Side-chain swaps in an antibody Fv against ParA

The target was a gammaproteobacterial sequence annotated as chromosome partitioning protein ParA, possibly a single domain of it.

Target sequence: MPEQQLRAQLEALQQTLDDPEFDLSAEERRSLEELANNLEARLLVSEANEESVADPSLADGINLLVEDFAERYPTLSATLRNVVQTLSNMGI

The site was helical, with leucines and alanines set among polar and largely acidic side chains.

Starting Fv: VH: QVQLVQSGAEVKKPGSSVKVSCKASGGDFDYQLIHWVRQAPGQGLEWIGRILPGYDLINYNQKFKGRATITADKSTSTAYMELSSLRSEDTAVYYCARLPSFFLPNRGYWGQGTLVTVSS VL: QIQLTQSPSSLSASVGDRVTITCSASSSISYLYWYQQKPGKAPKAWIYYASKLFSGVPSRFSGSGSGTDYTLTISSLQPEDFATYYCQQDDSLPLTFGGGTKVEIK

Folding the sequences together gives this model.
């Protein structure tokens, strides 16, 4: 189920945010937390079977983070790329 | 930082209604899942319901269906919980909260609480 | 609806004691949370995902469990740990809390 895939990906993102080995700036941490808030909201709407309007700026924002983290944190970058694909598969 | 500030204590008669407000600051209100939880004196915690303001997605505990109305005003970043047909057993502290969730488990912000006393 | 049963409902223990509180769910759950509440205050988030401590929670606290059976343990009880502890599930609506365990220090 795409919702279950998104849940797993968000769990991985949260584990990254909690991991002290990731040296994230305050700005980077805030950006990832805002992303998690938005994804949680969209998942709740999807689980309630409410119609959701696609938001291209969400995918664009995530893709910028994918690029920002590609060299420093390739696993985080890959997780974020997978989030974009899962959102696309959900029509969000 | 998210802060949740609630309206003041209220004393109500049985059969009347109460509307408690919860003003949120910090972050984007549309994506903030706001819960309502109450606690009768000396008792445990009871979930009333929740709202996702940007989508007006509302869930109620079935126990309160027909009596509780949860709303939000996006222009003022304020959530409301109205409880009608009040009884003495509705005497409790009413909290709004951003509870930990699967995706944001490290967030647990509670309002200061609103004491509602229902007495005849 | 998923019922959470906490045990014991209250306990009295000495500073330095090891204290264990249990939370049993009526069906299997994945997301269990613990809260600490002191008299006259709102609850505070304490443990998430059954075993991970919120920021600022002392390392003497730990959580464990899966499925239906969960525990919160205080390895060496301190005076500031006097409080009521609640478990909460977020697997299904309505969200439910355990009945609470009041820890008194003697």
């Amino acid at each position: 189920m795409p919702e279950q895939q998104l849940r797993a990906q968000l769990e991985a993102l949260q584990q990254t945010l909690d991991d002290p080995e990731f040296d994230l700036s305050a700005e980077e941490r805030r950006s990832l937390e805002e992303l998690a808030n938005n994804l949680e909201a969209r998942l709740l709407v999807s689980e309630a079977n409410e119609e959701s309007v696609a938001d291209p700026s969400l995918a664009d924002g995530i893709n910028l983070l994918v690029e920002d983290f590609a060299e420093r944190y390739p696993t985080l970058s890959a997780t974020l790329r997978n989030v974009v694909q899962t959102l696309s598969n959900m029509g969000i | 930082q998210v802060q949740l500030v609630q309206s003041g204590a209220e004393v109500k008669k049985p059969g009347s209604s109460v509307k408690v407000s919860c003003k949120a600051s910090g972050g984007d209100f549309d994506y903030q899942l706001i819960h309502w939880v109450r606690q009768a004196p000396g008792q445990g915690l009871e979930w009333i319901g929740r709202i996702l303001p940007g989508y007006d997605l509302i869930n109620y505990n079935q126990k309160f269906k027909g009596r509780a109305t949860i709303t939000a005003d996006k222009s003022t970043s304020t959530a409301y919980m109205e409880l009608s047909s009040l009884r003495s057993e509705d005497t409790a502290v009413y909290y709004c909260a951003r509870l930990p969730s699967f995706f944001l488990p490290n967030r647990g912000y509670w309002g200061q609480g609103t004491l509602v006393t229902v007495s005849s | 609806q998923i019922q959470l049963t906490q045990s014991p409902s209250s306990l009295s223990a000495s500073v330095g004691d090891r204290v264990t509180i249990t939370c049993s769910a009526s069906s299997s759950i994945s997301y269990l949370y613990w809260y600490q509440q002191k008299p006259g205050k709102a609850p505070k988030a304490w443990i998430y995902y059954a075993s991970k401590l919120f920021s600022g929670v002392p390392s003497r606290f730990s959580g464990s469990g899966s499925g239906t059976d969960y525990t919160l343990t205080i390895s060496s009880l301190q005076p500031e740990d006097f409080a009521t502890y609640y478990c909460q599930q977020d697997d299904s609506l309505p969200l439910t809390f355990g009945g609470g365990t009041k820890v008194e220090i003697k």

All structures and changes in binding here were computed, not measured. H: and L: mark the binder's heavy and light chains, each numbered sequentially; unprefixed residues belong to the target.

Initially, CDR-H3 lay across the Arg7 to Gln14 and Glu33 to Leu43 stretches, while CDR-H1 and CDR-H2 covered Asn38 to Ala48. This design served as the first running best.

1. The first candidate carried H:Phe103Asp + H:Leu104Tyr + L:Tyr48Asn, and the predicted outcome was a decline in binding. H:Phe103 had rested against Arg7, Leu10, Glu40 and Leu43, and H:Leu104 against Ala36 and Asn37, while L:Tyr48 hydrogen-bonded to Asp18. No reliable pose emerged, but aspartate would plausibly suit neither the leucines nor Glu40.

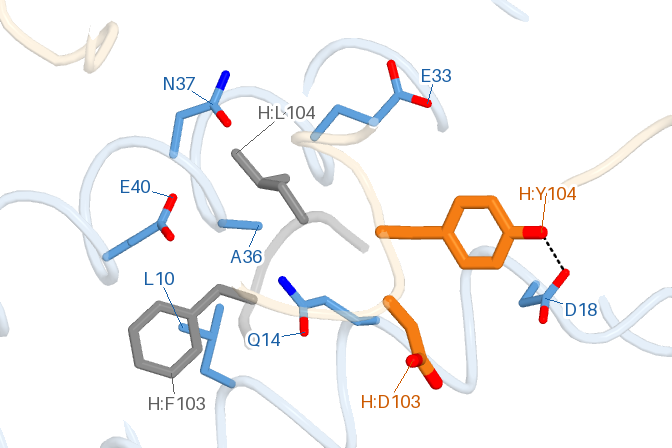
H:Leu104Tyr and H:Phe103Asp near Leu10, Ala36 and Glu40, with old side chains gray, new ones orange and target residues blue. Dashes in these pictures mark polar contacts in a single prediction; some don't hold up in repeat predictions, and the text doesn't count them.

2. Against the running best, H:Asp30Val + H:Ile34Phe + H:Leu104Ile roughly tied on predicted affinity. Neither CDR-H1 position made lasting target contact. H:Ile104 kept Ala36 and Asn37 and added Glu40, suggesting room for a similar aliphatic shape.

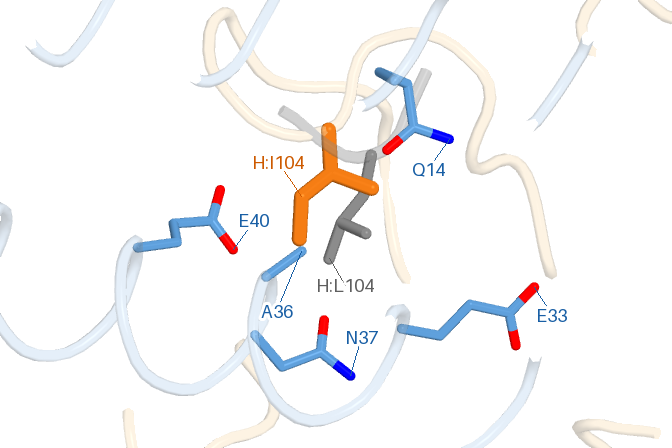
H:Leu104Ile beside Ala36, Asn37 and Glu40.

3. H:Arg50Lys + H:Tyr55Leu + H:Phe102Asp was predicted to lose affinity. H:Arg50 had only grazed Leu44, whereas H:Tyr55 lay against Val45 and H:Phe102 against Arg7 and Glu11. The new complex was uncertain; losing aromatic surface or bringing an acid near Glu11 may have hurt.

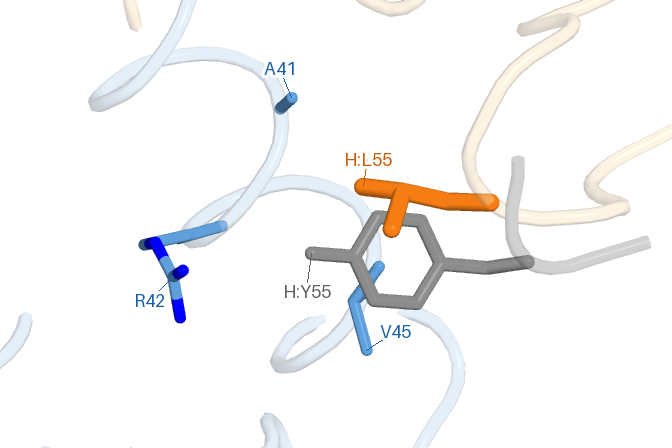
H:Tyr55Leu beside Ala41, Arg42 and Val45.

4. For H:Leu52Asp + H:Phe102Arg + H:Leu104Pro, computed binding was lower. The swaps replaced side chains packing against Ala41, Arg7/Glu11 and Ala36/Asn37, respectively. Burying aspartate is costly and proline restricts a loop's backbone, but without a dependable pose these remained guesses.

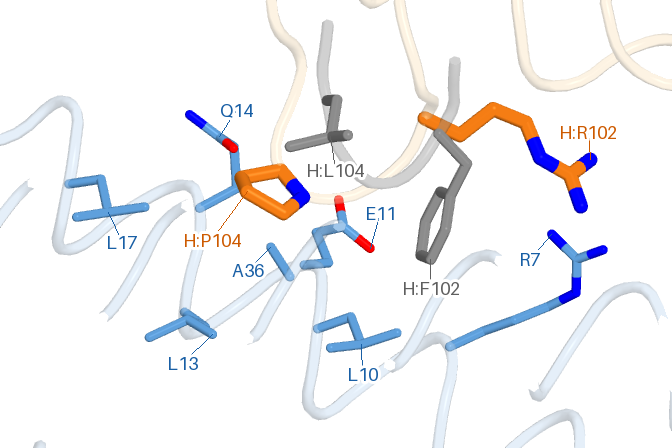
H:Phe102Arg and H:Leu104Pro, overlaid on the earlier pose near Arg7, Glu11 and Ala36.

5. When H:Gly108Thr + L:Leu32Ile + L:Leu93Ile entered the running best, predicted binding held about steady. None of these positions consistently touched the target before or after. H:Phe102 lost its packing against Arg7, with little apparent net cost.

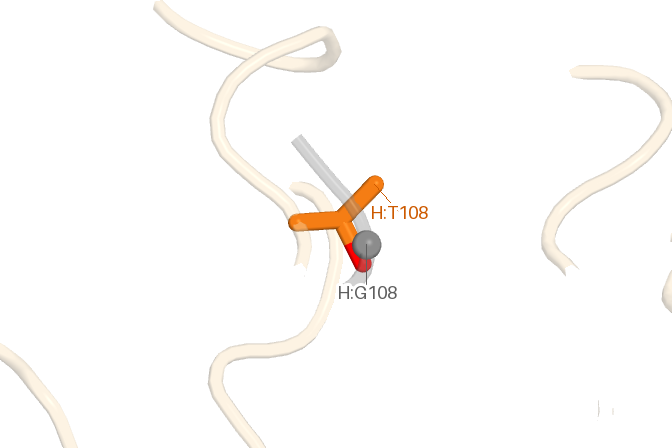
H:Gly108Thr, with the old binder overlaid on the new pose and no target residue close enough to draw.

6. With H:Tyr55Arg + H:Leu104Ile + L:Leu93Ile, the modelled complex was weaker, and its geometry uncertain. Both isoleucines had appeared in neutral candidates, so suspicion fell on H:Arg55, a charged replacement for the ring that had covered hydrophobic Val45.

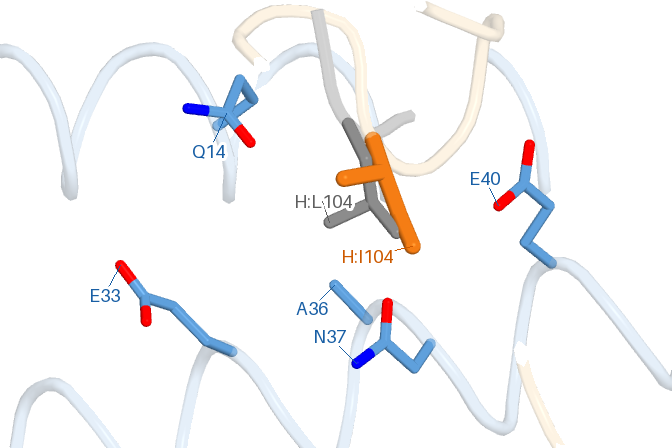
H:Leu104Ile, overlaid on the earlier pose near Ala36, Asn37 and Glu40.

7. Next came H:Gly27Asn + H:Pro105Thr, and the predicted outcome was an improvement. H:Asn27 hydrogen-bonded to Glu34, where glycine had made no stable contact, and H:Thr105 retained proline's packing against Gln14. H:Asp28 gained a hydrogen bond to Asn37 but approached like-charged Glu34, and H:Leu57 lost Val45. The added polar contacts may have helped, though neither swap was tested alone. Both were carried forward.

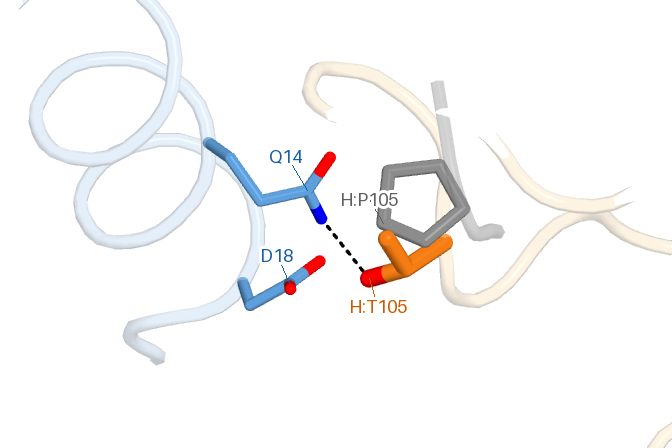
H:Pro105Thr beside Gln14 and Asp18.

8. Compared with the running best, H:Tyr55Phe + H:Asn106Val + H:Arg107His came out about level on predicted affinity. H:Phe55 kept Val45 and added Ala41, suggesting that the ring mattered more than its hydroxyl. Neither CDR-H3 position held the target in either model, and H:Asn27 lost its bond to Glu34.

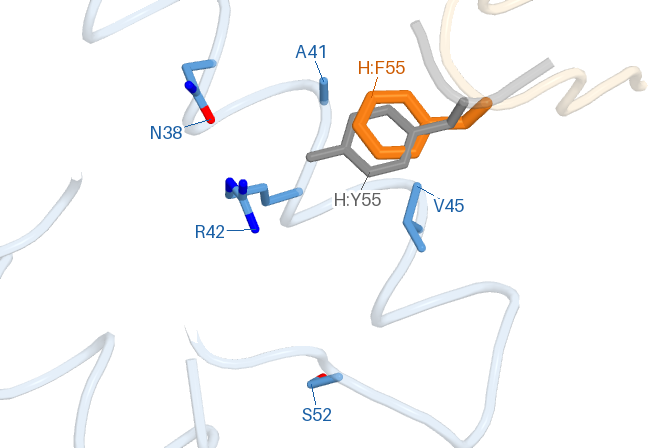
H:Tyr55Phe near Ala41, Arg42 and Val45.

9. H:Tyr31Thr + H:Ser101Tyr + H:Phe102Lys was predicted to gain affinity. The smaller H:Thr31 still touched Asn37, Asn38 and Ala41. H:Tyr101 exchanged serine's hydrogen bond to Glu40 for packing against Glu40 and Leu44, plus a hydrogen bond to Glu47. Together, these changes perhaps outweighed placing positive H:Lys102 near Arg7, where phenylalanine had packed. This candidate became the running best.

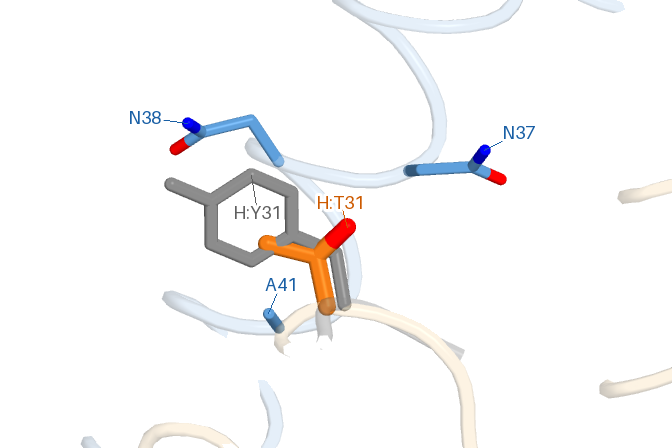
H:Tyr31Thr beside Asn37, Asn38 and Ala41.

10. For H:Asn27Gly + H:Thr31Tyr + H:Thr105Tyr, predicted binding was far lower, with no trustworthy pose. H:Asn27 had by then only brushed Arg30 and Glu34, but H:Thr105 had hydrogen-bonded to Gln14 and Asp18. Bulky tyrosines may have disrupted that network and the fit of H:Thr31 around Asn37.

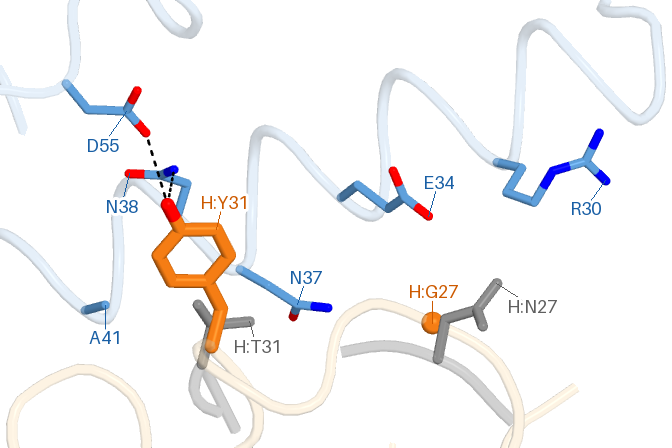
H:Thr31Tyr and H:Asn27Gly near Glu34, Asn37 and Asn38.

11. When H:Asn27Gly + H:Thr31Tyr + H:Asn106Gly was introduced, computed binding declined sharply. H:Asn106 had made only glancing contact with Glu33 and Asn37, and the new pose was unresolved. The reversions shared with candidate 10 pointed toward CDR-H1, although glycine could also have loosened CDR-H3.

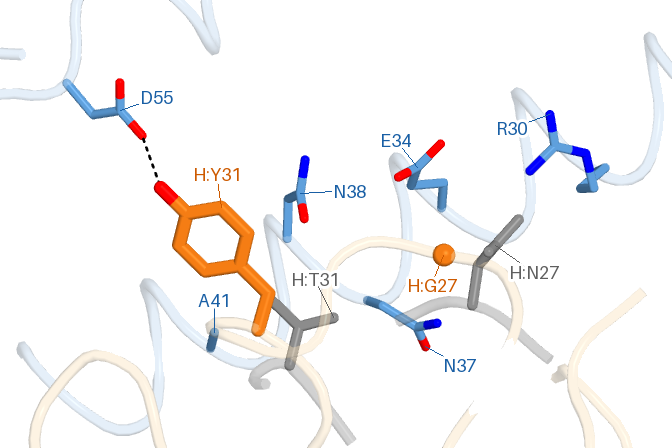
H:Thr31Tyr and H:Asn27Gly with Arg30, Glu34, Asn37 and Ala41.

12. With H:Leu57Ile + L:Tyr48Pro, the predicted complex was much weaker and could not be placed reliably. H:Leu57 had covered Leu44 and Ala48. Proline could not reproduce the hydrogen bond from L:Tyr48 to Asp18 and might have distorted the framework, though isoleucine's different branching could also have contributed.

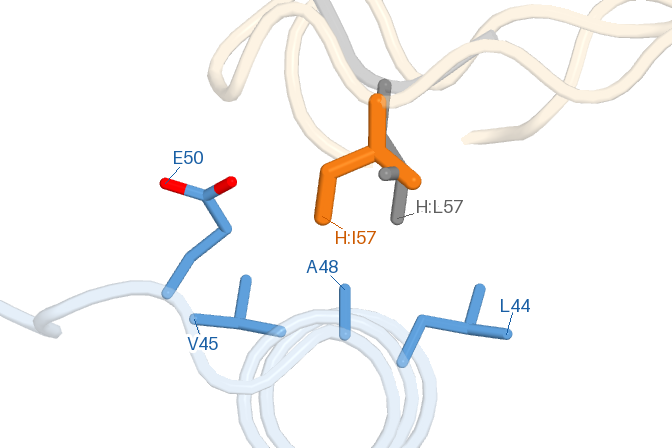
H:Leu57Ile beside Leu44, Val45 and Ala48.

13. The binder received H:Leu57Val + H:Asn106Asp + H:Arg107Leu, and the predicted outcome was a steep decline. In the running best, H:Arg107 had hydrogen-bonded to Asn37 and formed a salt bridge with Glu40. No convincing pose resulted, but removing a positive charge and adding an acid near Glu33 probably suited this acidic surface poorly. Valine also offered less reach toward Leu44 and Ala48.

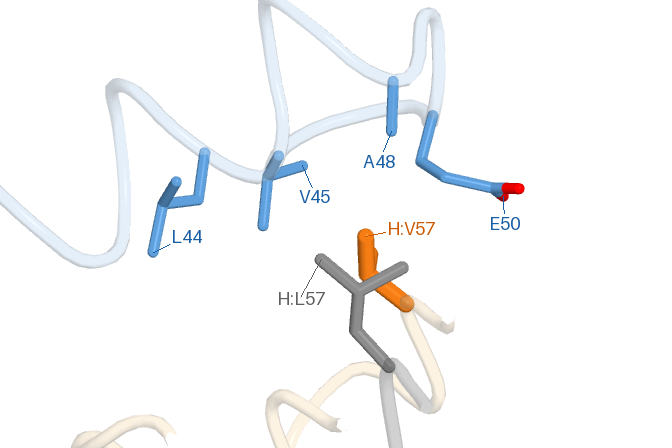
H:Leu57Val beside Leu44, Val45 and Ala48.

14. Against the running best, H:Asp28Ser + H:Tyr101Arg + H:Thr105Gln won on predicted affinity. H:Ser28 gave up a hydrogen bond to Asn37 but removed the like-charge pairing with Glu34. H:Arg101 left Leu44 and Glu47, forming a salt bridge with Glu33, hydrogen-bonding to Asn37 and lying along Ala36 and Glu40. H:Gln105 kept its packing and backbone bond with Gln14 but lost Asp18. Better charge matching was a plausible explanation, and all three swaps were kept.

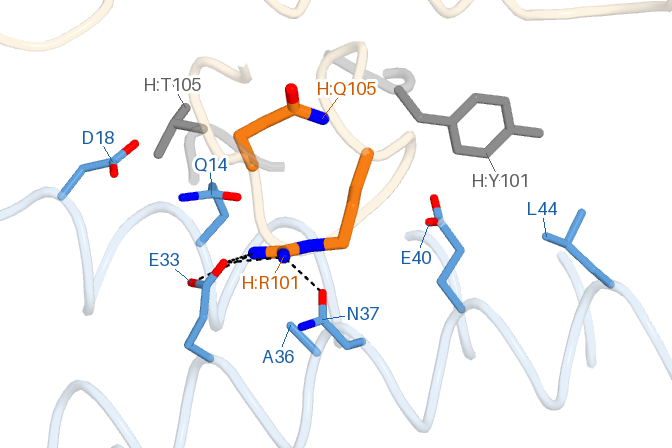
H:Tyr101Arg and H:Thr105Gln near Gln14, Glu33, Asn37 and Glu40.

15. H:Thr31His + H:Leu33Phe + L:Tyr31Trp was predicted to lose a great deal of affinity. H:His31 reached beyond Asn37 to Asn38 and Ala41, and H:Phe33 still met Leu44, but L:Trp31 lost tyrosine's hydrogen bond and packing with Arg7. The binder shifted, taking H:Leu52 off Leu44 and H:Leu57 off Leu44 and Ala48. The larger side chains may have displaced it, and new hydrogen bonds to Asn37 and Arg42 apparently did not compensate.

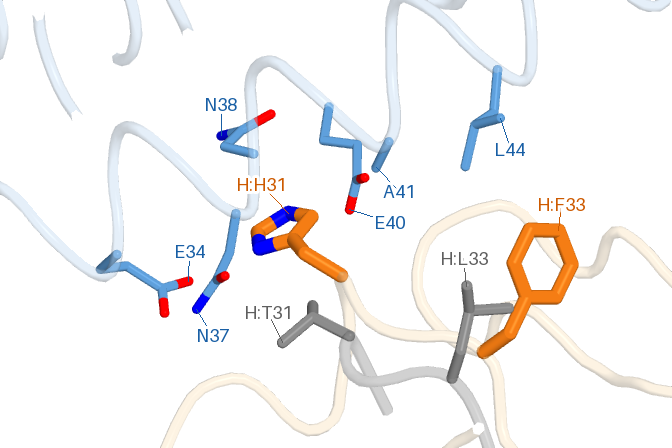
H:Thr31His and H:Leu33Phe near Asn37, Ala41 and Leu44.

16. For H:Leu57Arg + H:Leu104Arg, modelled binding was far lower, without a credible pose. H:Leu57 had covered Leu44, Val45 and Ala48, and H:Leu104 had nestled against Leu13 and Ala36. Even on an acidic target, these nonpolar patches were probably poor places for arginine.

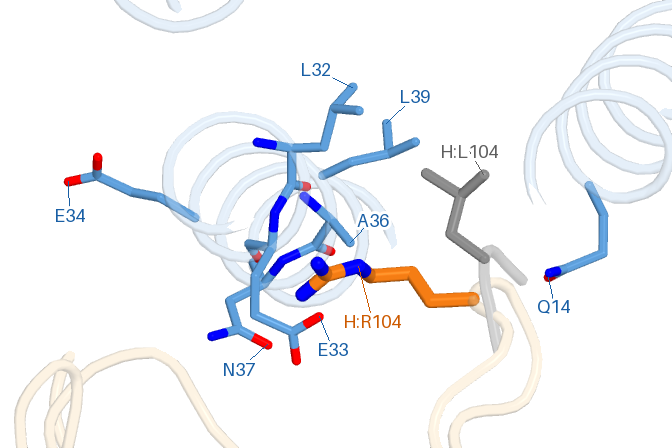
H:Leu104Arg, overlaid on the earlier pose near Gln14, Glu33 and Ala36.

The overall best was candidate 14, which built on candidates 7 and 9 and was predicted to bind far better than the start. Its net swaps were H:Gly27Asn + H:Asp28Ser + H:Tyr31Thr + H:Ser101Arg + H:Phe102Lys + H:Pro105Gln, and its interface was modelled with moderate confidence.

Final Fv: VH: QVQLVQSGAEVKKPGSSVKVSCKASGNSFDTQLIHWVRQAPGQGLEWIGRILPGYDLINYNQKFKGRATITADKSTSTAYMELSSLRSEDTAVYYCARLPRKFLQNRGYWGQGTLVTVSS VL: QIQLTQSPSSLSASVGDRVTITCSASSSISYLYWYQQKPGKAPKAWIYYASKLFSGVPSRFSGSGSGTDYTLTISSLQPEDFATYYCQQDDSLPLTFGGGTKVEIK

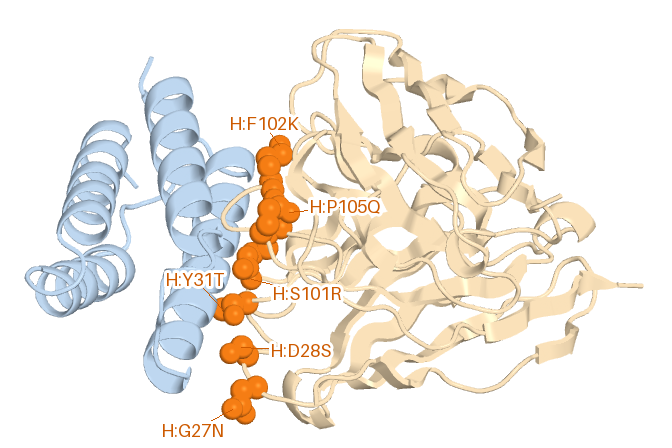
The final complex, with the target pale blue, the binder pale orange and side chains that differ from the start as orange spheres.

The predictions favored hydrophobic side chains over the target's nonpolar patches: H:Phe103 on Leu10 and Leu43, an aliphatic residue like H:Leu104 by Ala36, an aromatic one like H:Tyr55 on Val45, and H:Leu33, H:Leu52 and H:Leu57 around Leu44. Around these they favored polar partners: H:Arg101 at Glu33, compact H:Thr31 at Asn37, H:Gln105 or threonine at Gln14, L:Tyr31 at Arg7 and L:Tyr48 at Asp18. Because the swaps came in groups, each preference remained an inference. The things to avoid appeared to be charges on those hydrophobic anchors, acids facing the target's glutamates, extra bulk at the CDR-H1 contacts, and proline in place of H:Leu104 or L:Tyr48.